A lysine on one of the target's helices is the most distinctive residue of this site: in the starting model it formed a salt bridge with one binder loop while two hydrophobic side chains from another lay against it. The target was a DUF3861 family protein from Gammaproteobacteria, possibly just one domain of it, and the binder was a nanobody (VHH).

Target sequence: MKKHQYRITVDYLADRDGSPVEAPPLVFEAPNHDNLFELLEKVRQTHPDISEQDLSRFLIGLKLFSEVCLENRDNAFFSQFSPYVKDIMMTVKGKK

Starting nanobody: DVQLVESGGGVVQPGGSLRLSCVASGYILAFLDVGWYRQAPGKEREKVAHIGIDDSTEYADSAKGRFTISRDESKNTVYLQMNSLRPEDTAAYYCRAESFLGVTAYWGQGTLVTVSS

Predicted starting complex, target first:
């Protein structure tokens, strides 16, 4: 299967009180059918008023979430989210 | 990867009907904008019909009233029902799917439709 291969790393830098946290990072593989870098660039061009950090968090979050739902259409828990994924996608495209 | 396989083409007499199918593997077509395109010999490829992920449809003027695009999520398939076929509909018909915001596009290999008496 041809998918772009990504690794996501989450470093826990500080707790809610600002104290440094010493923990190993959370690391997982996140293949995706889209080139996420091209997607981010395309959406940045159409929404220049949104900060790069906010857009990155939003789009990466959306694509990670949606890809899991699409890969697991036979799983009852994940499949129930498909209508919401469609609605979100339509909203981002400006049609909802 | 996303692979698209078209089928349903063939030879038909004027006034006849054909239903083309586009079946996807490796992805859910319900999350892709899908279109049918055609290319007659010596002509540019042209869009015939399009269905969005919201099931909205669009048609070329040459197809309105005769062709219907539809989606069957249970079969991961998009159809083009072609009625009242004319010799000028003779062409190779291609399924095209595009991912979110058009970042990636996929094409099938095509299916031939010949309308002749």
């Amino acid at each position: 299967m041809k998918k772009h291969q990504y690794r996501i790393t989450v470093d826990y830098l500080a707790d809610r009180d600002g104290s440094p946290v010493e923990a190993p990072p959370l690391v997982f593989e996140a293949p995706n059918h889209d080139n996420l870098f091209e997607l981010l660039e395309k959406v940045r061009q159409t929404h220049p008023d949104i900060s790069e950090q906010d857009l990155s968090r939003f789009l990466i979050g959306l694509k990670l979430f949606s890809e899991v739902c699409l890969e697991n259409r036979d799983n009852a828990f994940f499949s129930q989210f498909s209508p919401y994924v469609k609605d979100i996608m339509m909203t981002v495209k400006g049609k909802k | 990867d996303v692979q698209l396989v078209e089928s349903g083409g063939g030879v038909v007499q004027p006034g006849g009907s054909l239903r083309l199918s586009c079946v996807a593997s490796g992805y859910i077509l319900a999350f892709l904008d899908v279109g049918w395109y055609r290319q007659a010999p010596g002509k540019e490829r042209e869009k015939v019909a399009h269905i969005g992920i919201d099931d909205s449809t669009e048609y070329a003027d040459s197809a309105k009233g005769r062709f219907t695009i539809s989606r069957d999520e249970s079969k991961n398939t998009v159809y083009l029902q072609m009625n009242s076929l004319r010799p000028e509909d003779t062409a190779a018909y291609y399924c095209r799917a595009e991912s979110f915001l058009g970042v990636t596009a996929y094409w099938g290999q095509g299916t031939l439709v010949t309308v002749s008496s």

All structures and outcomes here were computed, and none was measured. Residues are numbered sequentially along each chain, not by an antibody scheme. That lysine is the target's Lys93. Each round made one substitution in the reference, meaning the best design up to then, and was compared with it.

Round 1 changed the binder's valine 103 to threonine in CDR3, and predicted affinity was lower. Val103 had packed against the target's Leu39, whereas the variant could not be placed on the target with confidence. Threonine swaps a methyl for a hydroxyl, which may have been a poor match for a leucine neighbor.

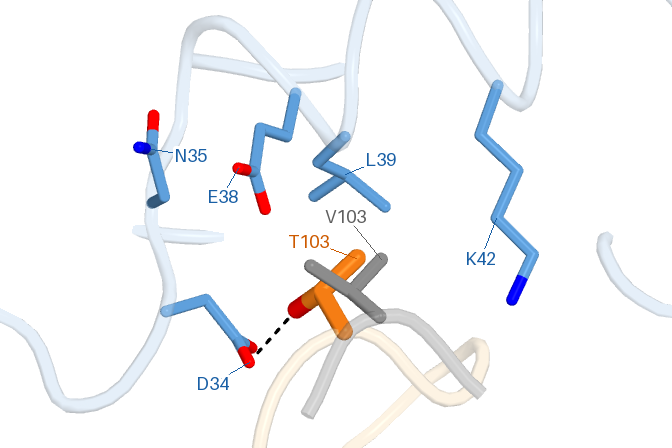
Valine 103 to threonine near the target's Glu38, Leu39 and Lys42, with the old side chain gray, the new one orange and target residues blue. Here and below, any dashes link polar atoms that lie close in one sampled model; the text counts only contacts that most of the models share.

In round 2, aspartate 54 to tryptophan in CDR2 was computed to be unfavorable. Asp54 had rested on the target's Met90. A large ring might seem a good partner for methionine, but no reliable binding geometry emerged, leaving no new contacts to explain the result.

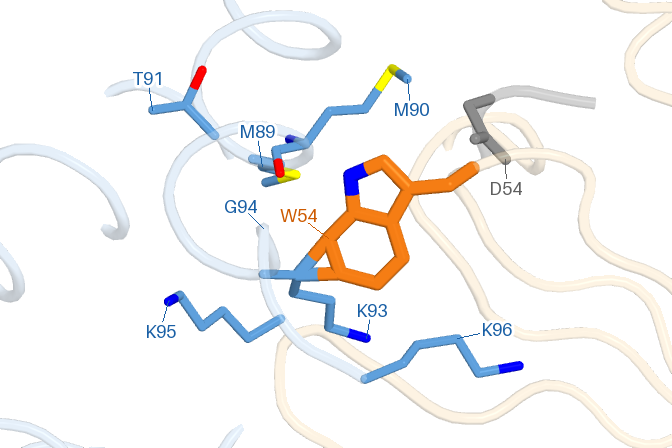
Aspartate 54 to tryptophan, beside the target's Met90, Lys93 and Lys95.

Serine 99 to lysine, in CDR3, reduced predicted binding in round 3. Ser99 had hydrogen-bonded to the target's Asp34. Although lysine could in principle pair with that aspartate, the modelled complex became uncertain. Perhaps the long side chain did not fit where a short one had.

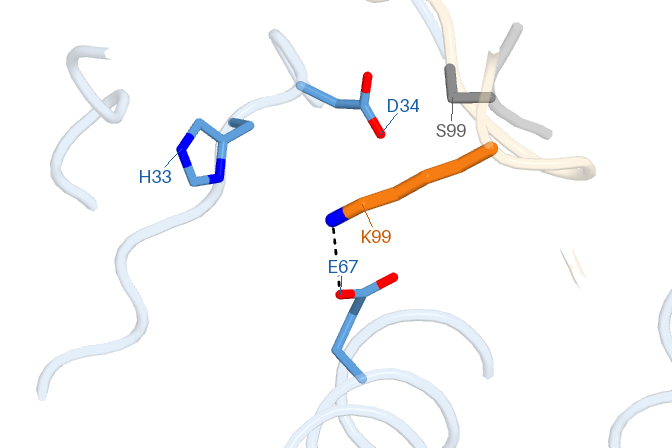
Serine 99 to lysine, with the target's His33, Asp34 and Glu67.

Round 4 took phenylalanine 31 to tryptophan in CDR1, and predicted affinity was higher. Phe31 had lain against the target's Leu70, Ser82, Val85 and Lys86. Trp31 kept the last three, reached Ser66 and Met89, and hydrogen-bonded to the backbone of Ser82. The indole probably suited this patch because it offers both a broader face and an NH donor. This design became the reference.

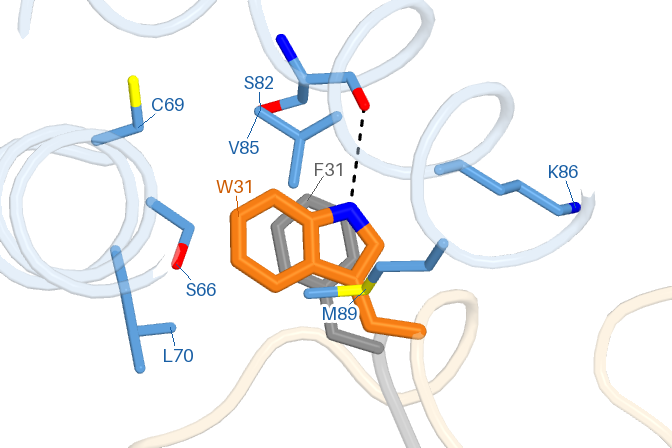
Phenylalanine 31 to tryptophan, among the target's Ser66, Leu70, Ser82, Val85, Lys86 and Met89.

With glycine 52 to glutamate in CDR2, round 5 improved predicted binding. Gly52 had made no consistent contact, while Glu52 formed a salt bridge with the target's Lys95, plausibly by bringing a negative charge within reach of that loop. The binder's Gly102 also gained a backbone hydrogen bond to the target's Lys42. Glu52 was carried forward alongside Trp31.

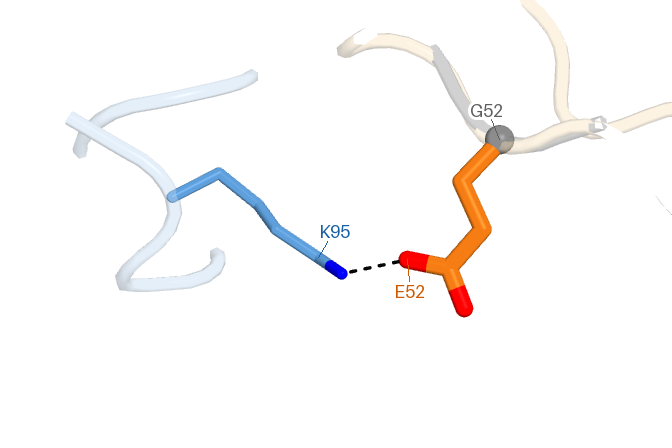
Glycine 52 to glutamate, with the target's Lys95.

Valine 103 to proline was computed to be unfavorable in round 6. Valine had packed on the target's Glu38 and Leu39, but proline only grazed Glu38, and the bond from the binder's Gly102 to Lys42 disappeared. Proline restricts the backbone and has no amide hydrogen, so it may have reshaped CDR3. Like threonine, it seemed unable to supply valine's nonpolar fit against Leu39.

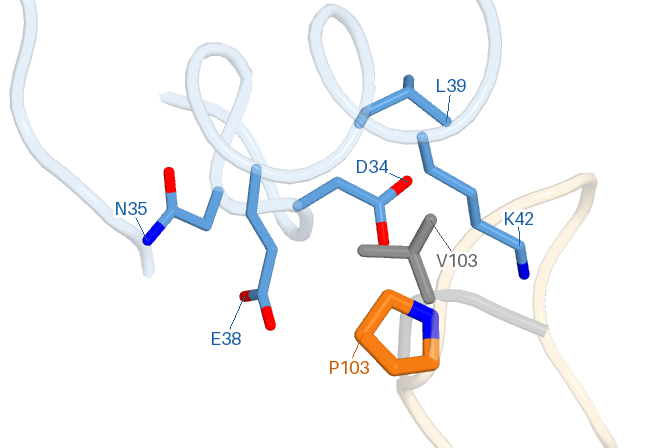
Valine 103 to proline, near the target's Glu38, Leu39 and Lys42.

Round 7 introduced glycine 26 to aspartate in CDR1 and left predicted binding essentially unchanged. Glycine had brushed the target's His33, Leu70 and Arg73, and aspartate made a salt bridge with Arg73. An exposed ion pair may gain little over the contacts both partners already make with water. The reference kept its glycine.

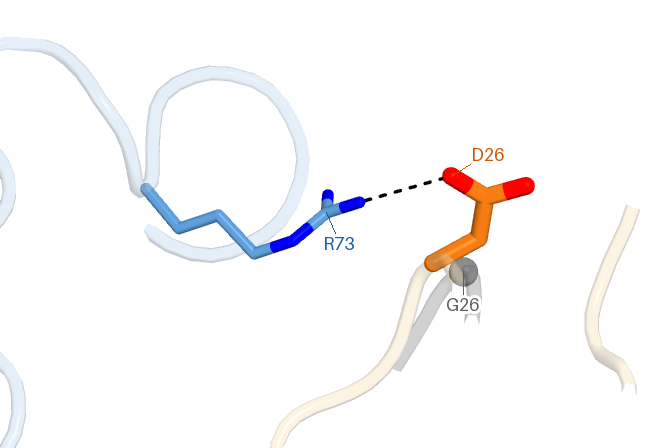
Glycine 26 to aspartate, with the target's Arg73.

In round 8, isoleucine 53 to arginine in CDR2 gave a much lower predicted affinity. Ile53 had sat against the target's Lys86, Met89 and Met90. Arg53 retained Met90 and made a backbone hydrogen bond with Lys86, but it lost Met89 and put a positive charge near Lys93. Poorer packing and charge repulsion probably both contributed.

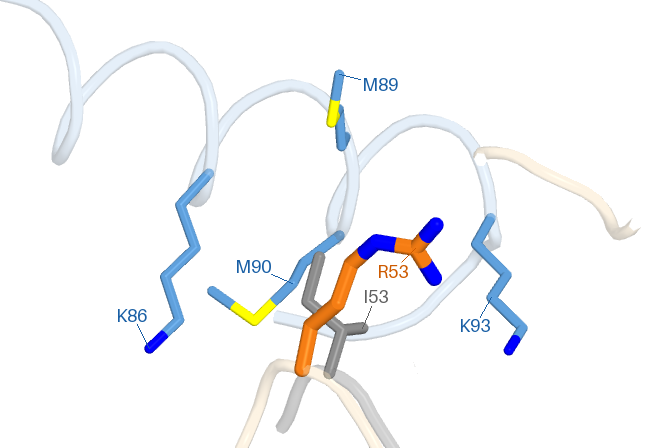
Isoleucine 53 to arginine, among the target's Lys86, Met89, Met90 and Lys93.

Round 9 changed the binder's aspartate 33 to asparagine in CDR1, and predicted binding was greatly reduced. The salt bridge to the target's Lys93 gave way to a faint contact, and the binder's Gly102 lost its bond to Lys42. Because asparagine is nearly the same size as aspartate, the result suggested that the charge itself mattered here.

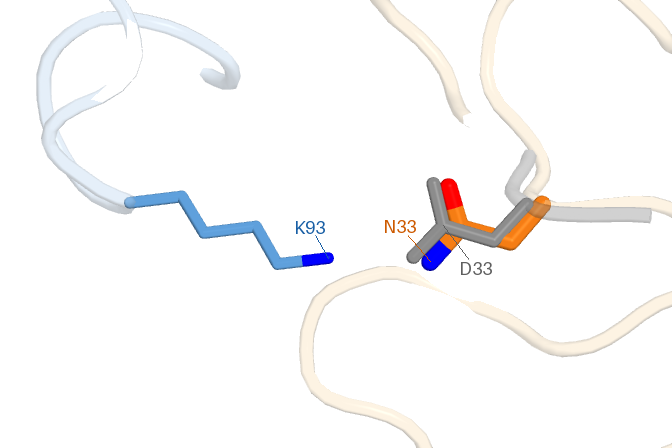
Aspartate 33 to asparagine, with the target's Lys93.

Predicted affinity was lower for glycine 102 to tryptophan, the CDR3 substitution of round 10. Trp102 preserved the backbone hydrogen bond to the target's Lys42 and added packing on Lys93, so its contacts did not explain the decline. The loop may have depended on glycine's small size or backbone freedom.

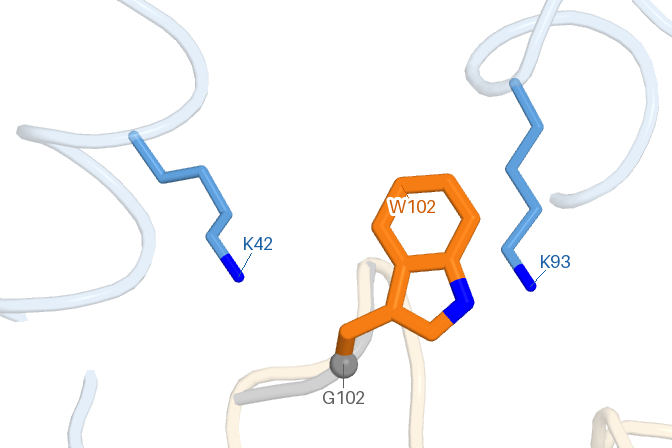
Glycine 102 to tryptophan, with the target's Lys42 and Lys93.

Round 11 changed phenylalanine 100 to alanine in CDR3, which was computed to be favorable. Phe100 had packed on the target's Leu39, Leu62, Met89 and Val92, while Ala100 made only glancing contact with Met89 and Lys93. The neighboring binder residues shifted, however: Leu101 left Leu39 and reached Leu59, Glu98 gained a salt bridge with Lys42, and Ser99 gave up its bond to Asp34. Removing the ring apparently let the loop seat differently. Ala100 joined Trp31 and Glu52 in the reference.

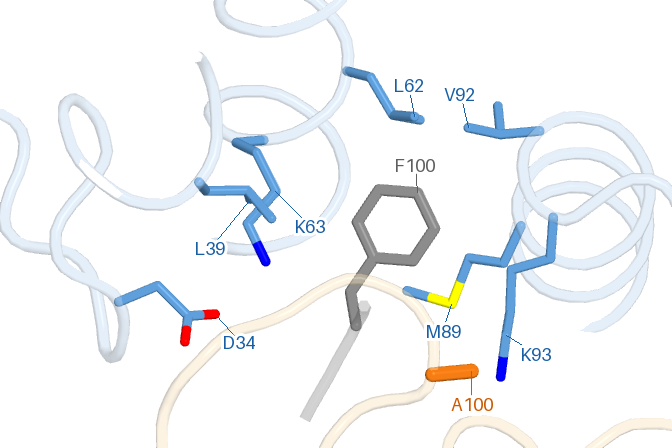
Phenylalanine 100 to alanine, among the target's Leu39, Leu62, Met89, Val92 and Lys93.

Leucine 29 to isoleucine, in CDR1, made no appreciable difference to predicted binding in round 12. Neither side chain held a steady contact with the target, so this conservative swap had little to act on. Leu29 stayed.

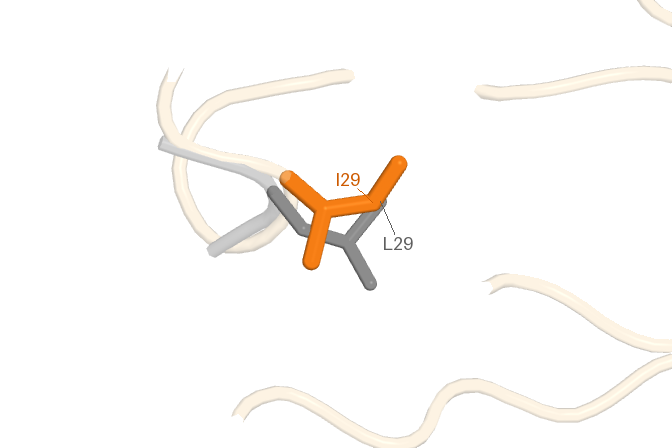
Leucine 29 to isoleucine, with no target residue close enough to be drawn.

For round 13, glycine 102 to tyrosine was computed to be strongly unfavorable. Like tryptophan, tyrosine kept the backbone bond to the target's Lys42 and leaned on Lys93. This time the binder's Glu98 lost its salt bridge, Leu101 moved from Leu59 to Leu39 and Val92, and Ile53 came away from Met89. Both aromatic variants were consistent with a loop that accommodated bulk poorly at this position.

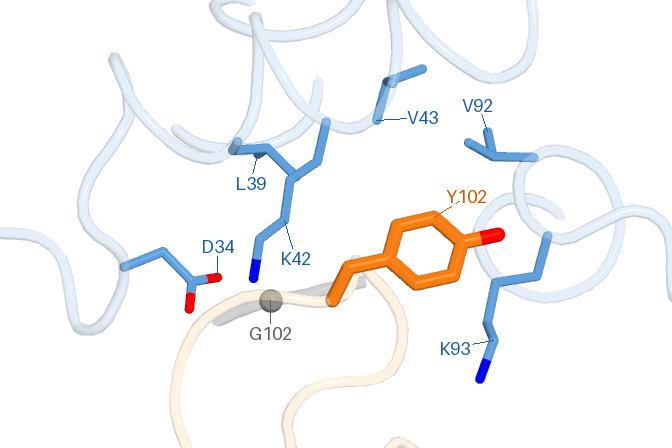
Glycine 102 to tyrosine, near the target's Leu39, Lys42, Val92 and Lys93.

In round 14, aspartate 54 to serine reduced predicted binding. By then Asp54 both packed against the target's Lys95 and formed a salt bridge with it, whereas Ser54 merely skimmed Met90. The binder's Glu52 and Glu98 lost their salt bridges too. Since a large and a small neutral replacement had both fared worse, the acidic group was probably what suited this position.

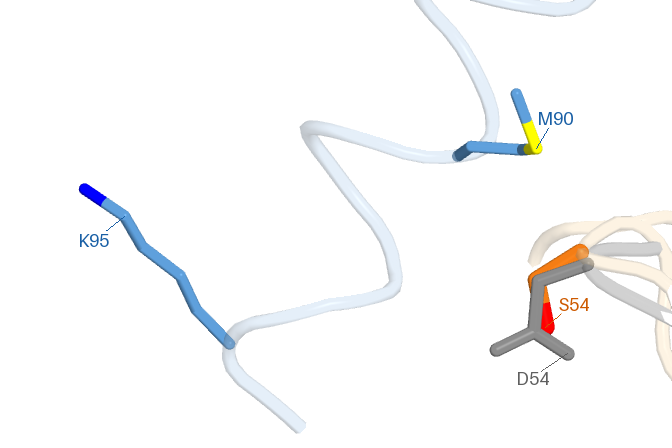
Aspartate 54 to serine, with the target's Met90 and Lys95.

Round 15 changed tryptophan 31 to methionine, and predicted affinity was far lower. Met31 touched the target's Leu70, Val85 and Lys86 but lacked the packing on Ser66, Ser82 and Met89 and the hydrogen bond to Ser82. The binder's Asp54 and Glu98 also lost their salt bridges. A flexible hydrophobic chain seemed a poor stand-in for a broad, rigid ring with a donor.

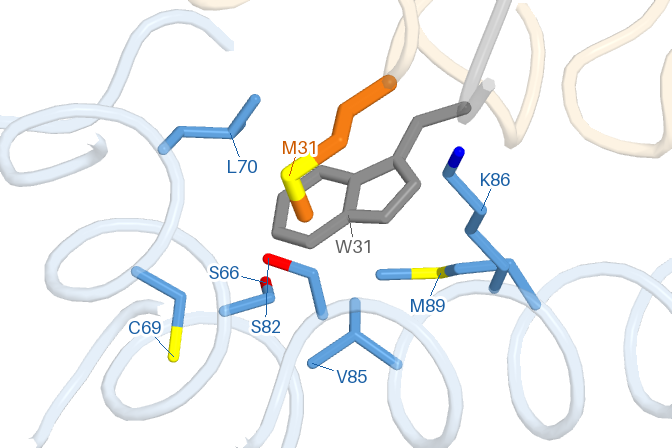
Tryptophan 31 to methionine, among the target's Ser66, Leu70, Ser82, Val85, Lys86 and Met89.

Alanine 100 to valine was computed to be unfavorable in round 16. Val100 packed more fully on the target's Met89 and Lys93, but the binder's Leu101 lost Leu59 and Glu98 lost Lys42. Those two contacts had also been absent with phenylalanine, suggesting that even modest bulk here kept CDR3 from seating as it did with alanine.

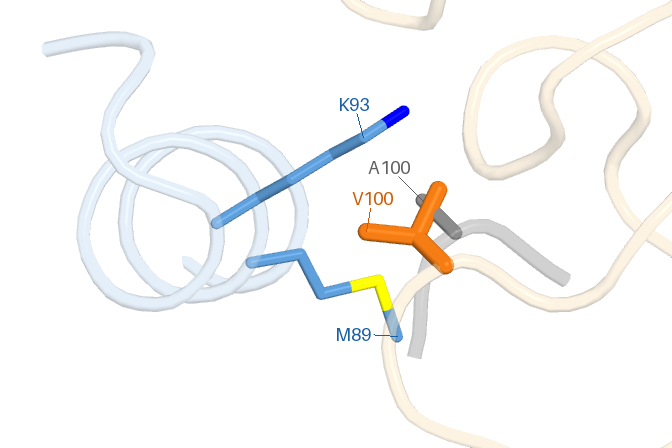
Alanine 100 to valine, with the target's Met89 and Lys93.

The best design overall came from round 11 and carried three substitutions: phenylalanine 31 to tryptophan, glycine 52 to glutamate and phenylalanine 100 to alanine. Its predicted affinity was much higher than that of the starting nanobody, although its interface was modelled with only moderate confidence.

Final nanobody: DVQLVESGGGVVQPGGSLRLSCVASGYILAWLDVGWYRQAPGKEREKVAHIEIDDSTEYADSAKGRFTISRDESKNTVYLQMNSLRPEDTAAYYCRAESALGVTAYWGQGTLVTVSS

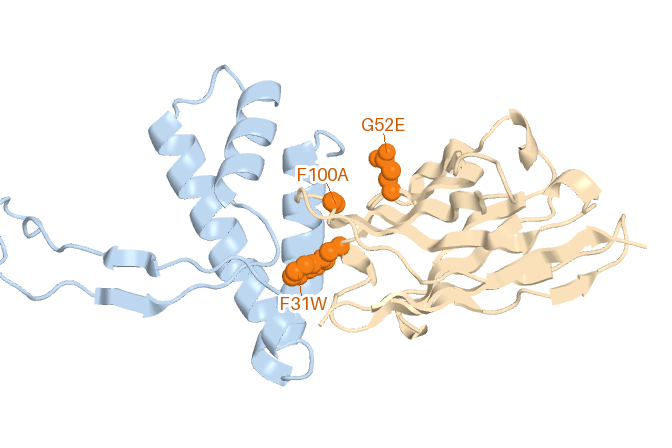
The whole final complex, with the target pale blue, the binder pale orange and the side chains that differ from the start as orange spheres.

Taken together, the predictions favored a binder that met the target's hydrophobic helical surface with well-fitted side chains and its lysines with acids. Packing came from tryptophan at binder position 31, against the target's Val85 and Met89 and bonded to the Ser82 backbone, from isoleucine at 53 on Met89 and Met90, and from valine at 103 on Leu39. The binder's Leu101, never itself varied, lay against Leu59, Leu62 and Met89. Negative charge was favored at binder position 33 for Lys93 and at 52 and 54 for Lys95, while the untested Glu73 and Glu98 paired with the target's Lys86 and Lys42. Within CDR3, the models preferred small residues: serine at 99, alanine at 100 and glycine at 102. They argued against adding bulk at those three positions, putting threonine or proline at 103, neutralizing the aspartates at 33 and 54, or placing a positive charge near the target's Lys93.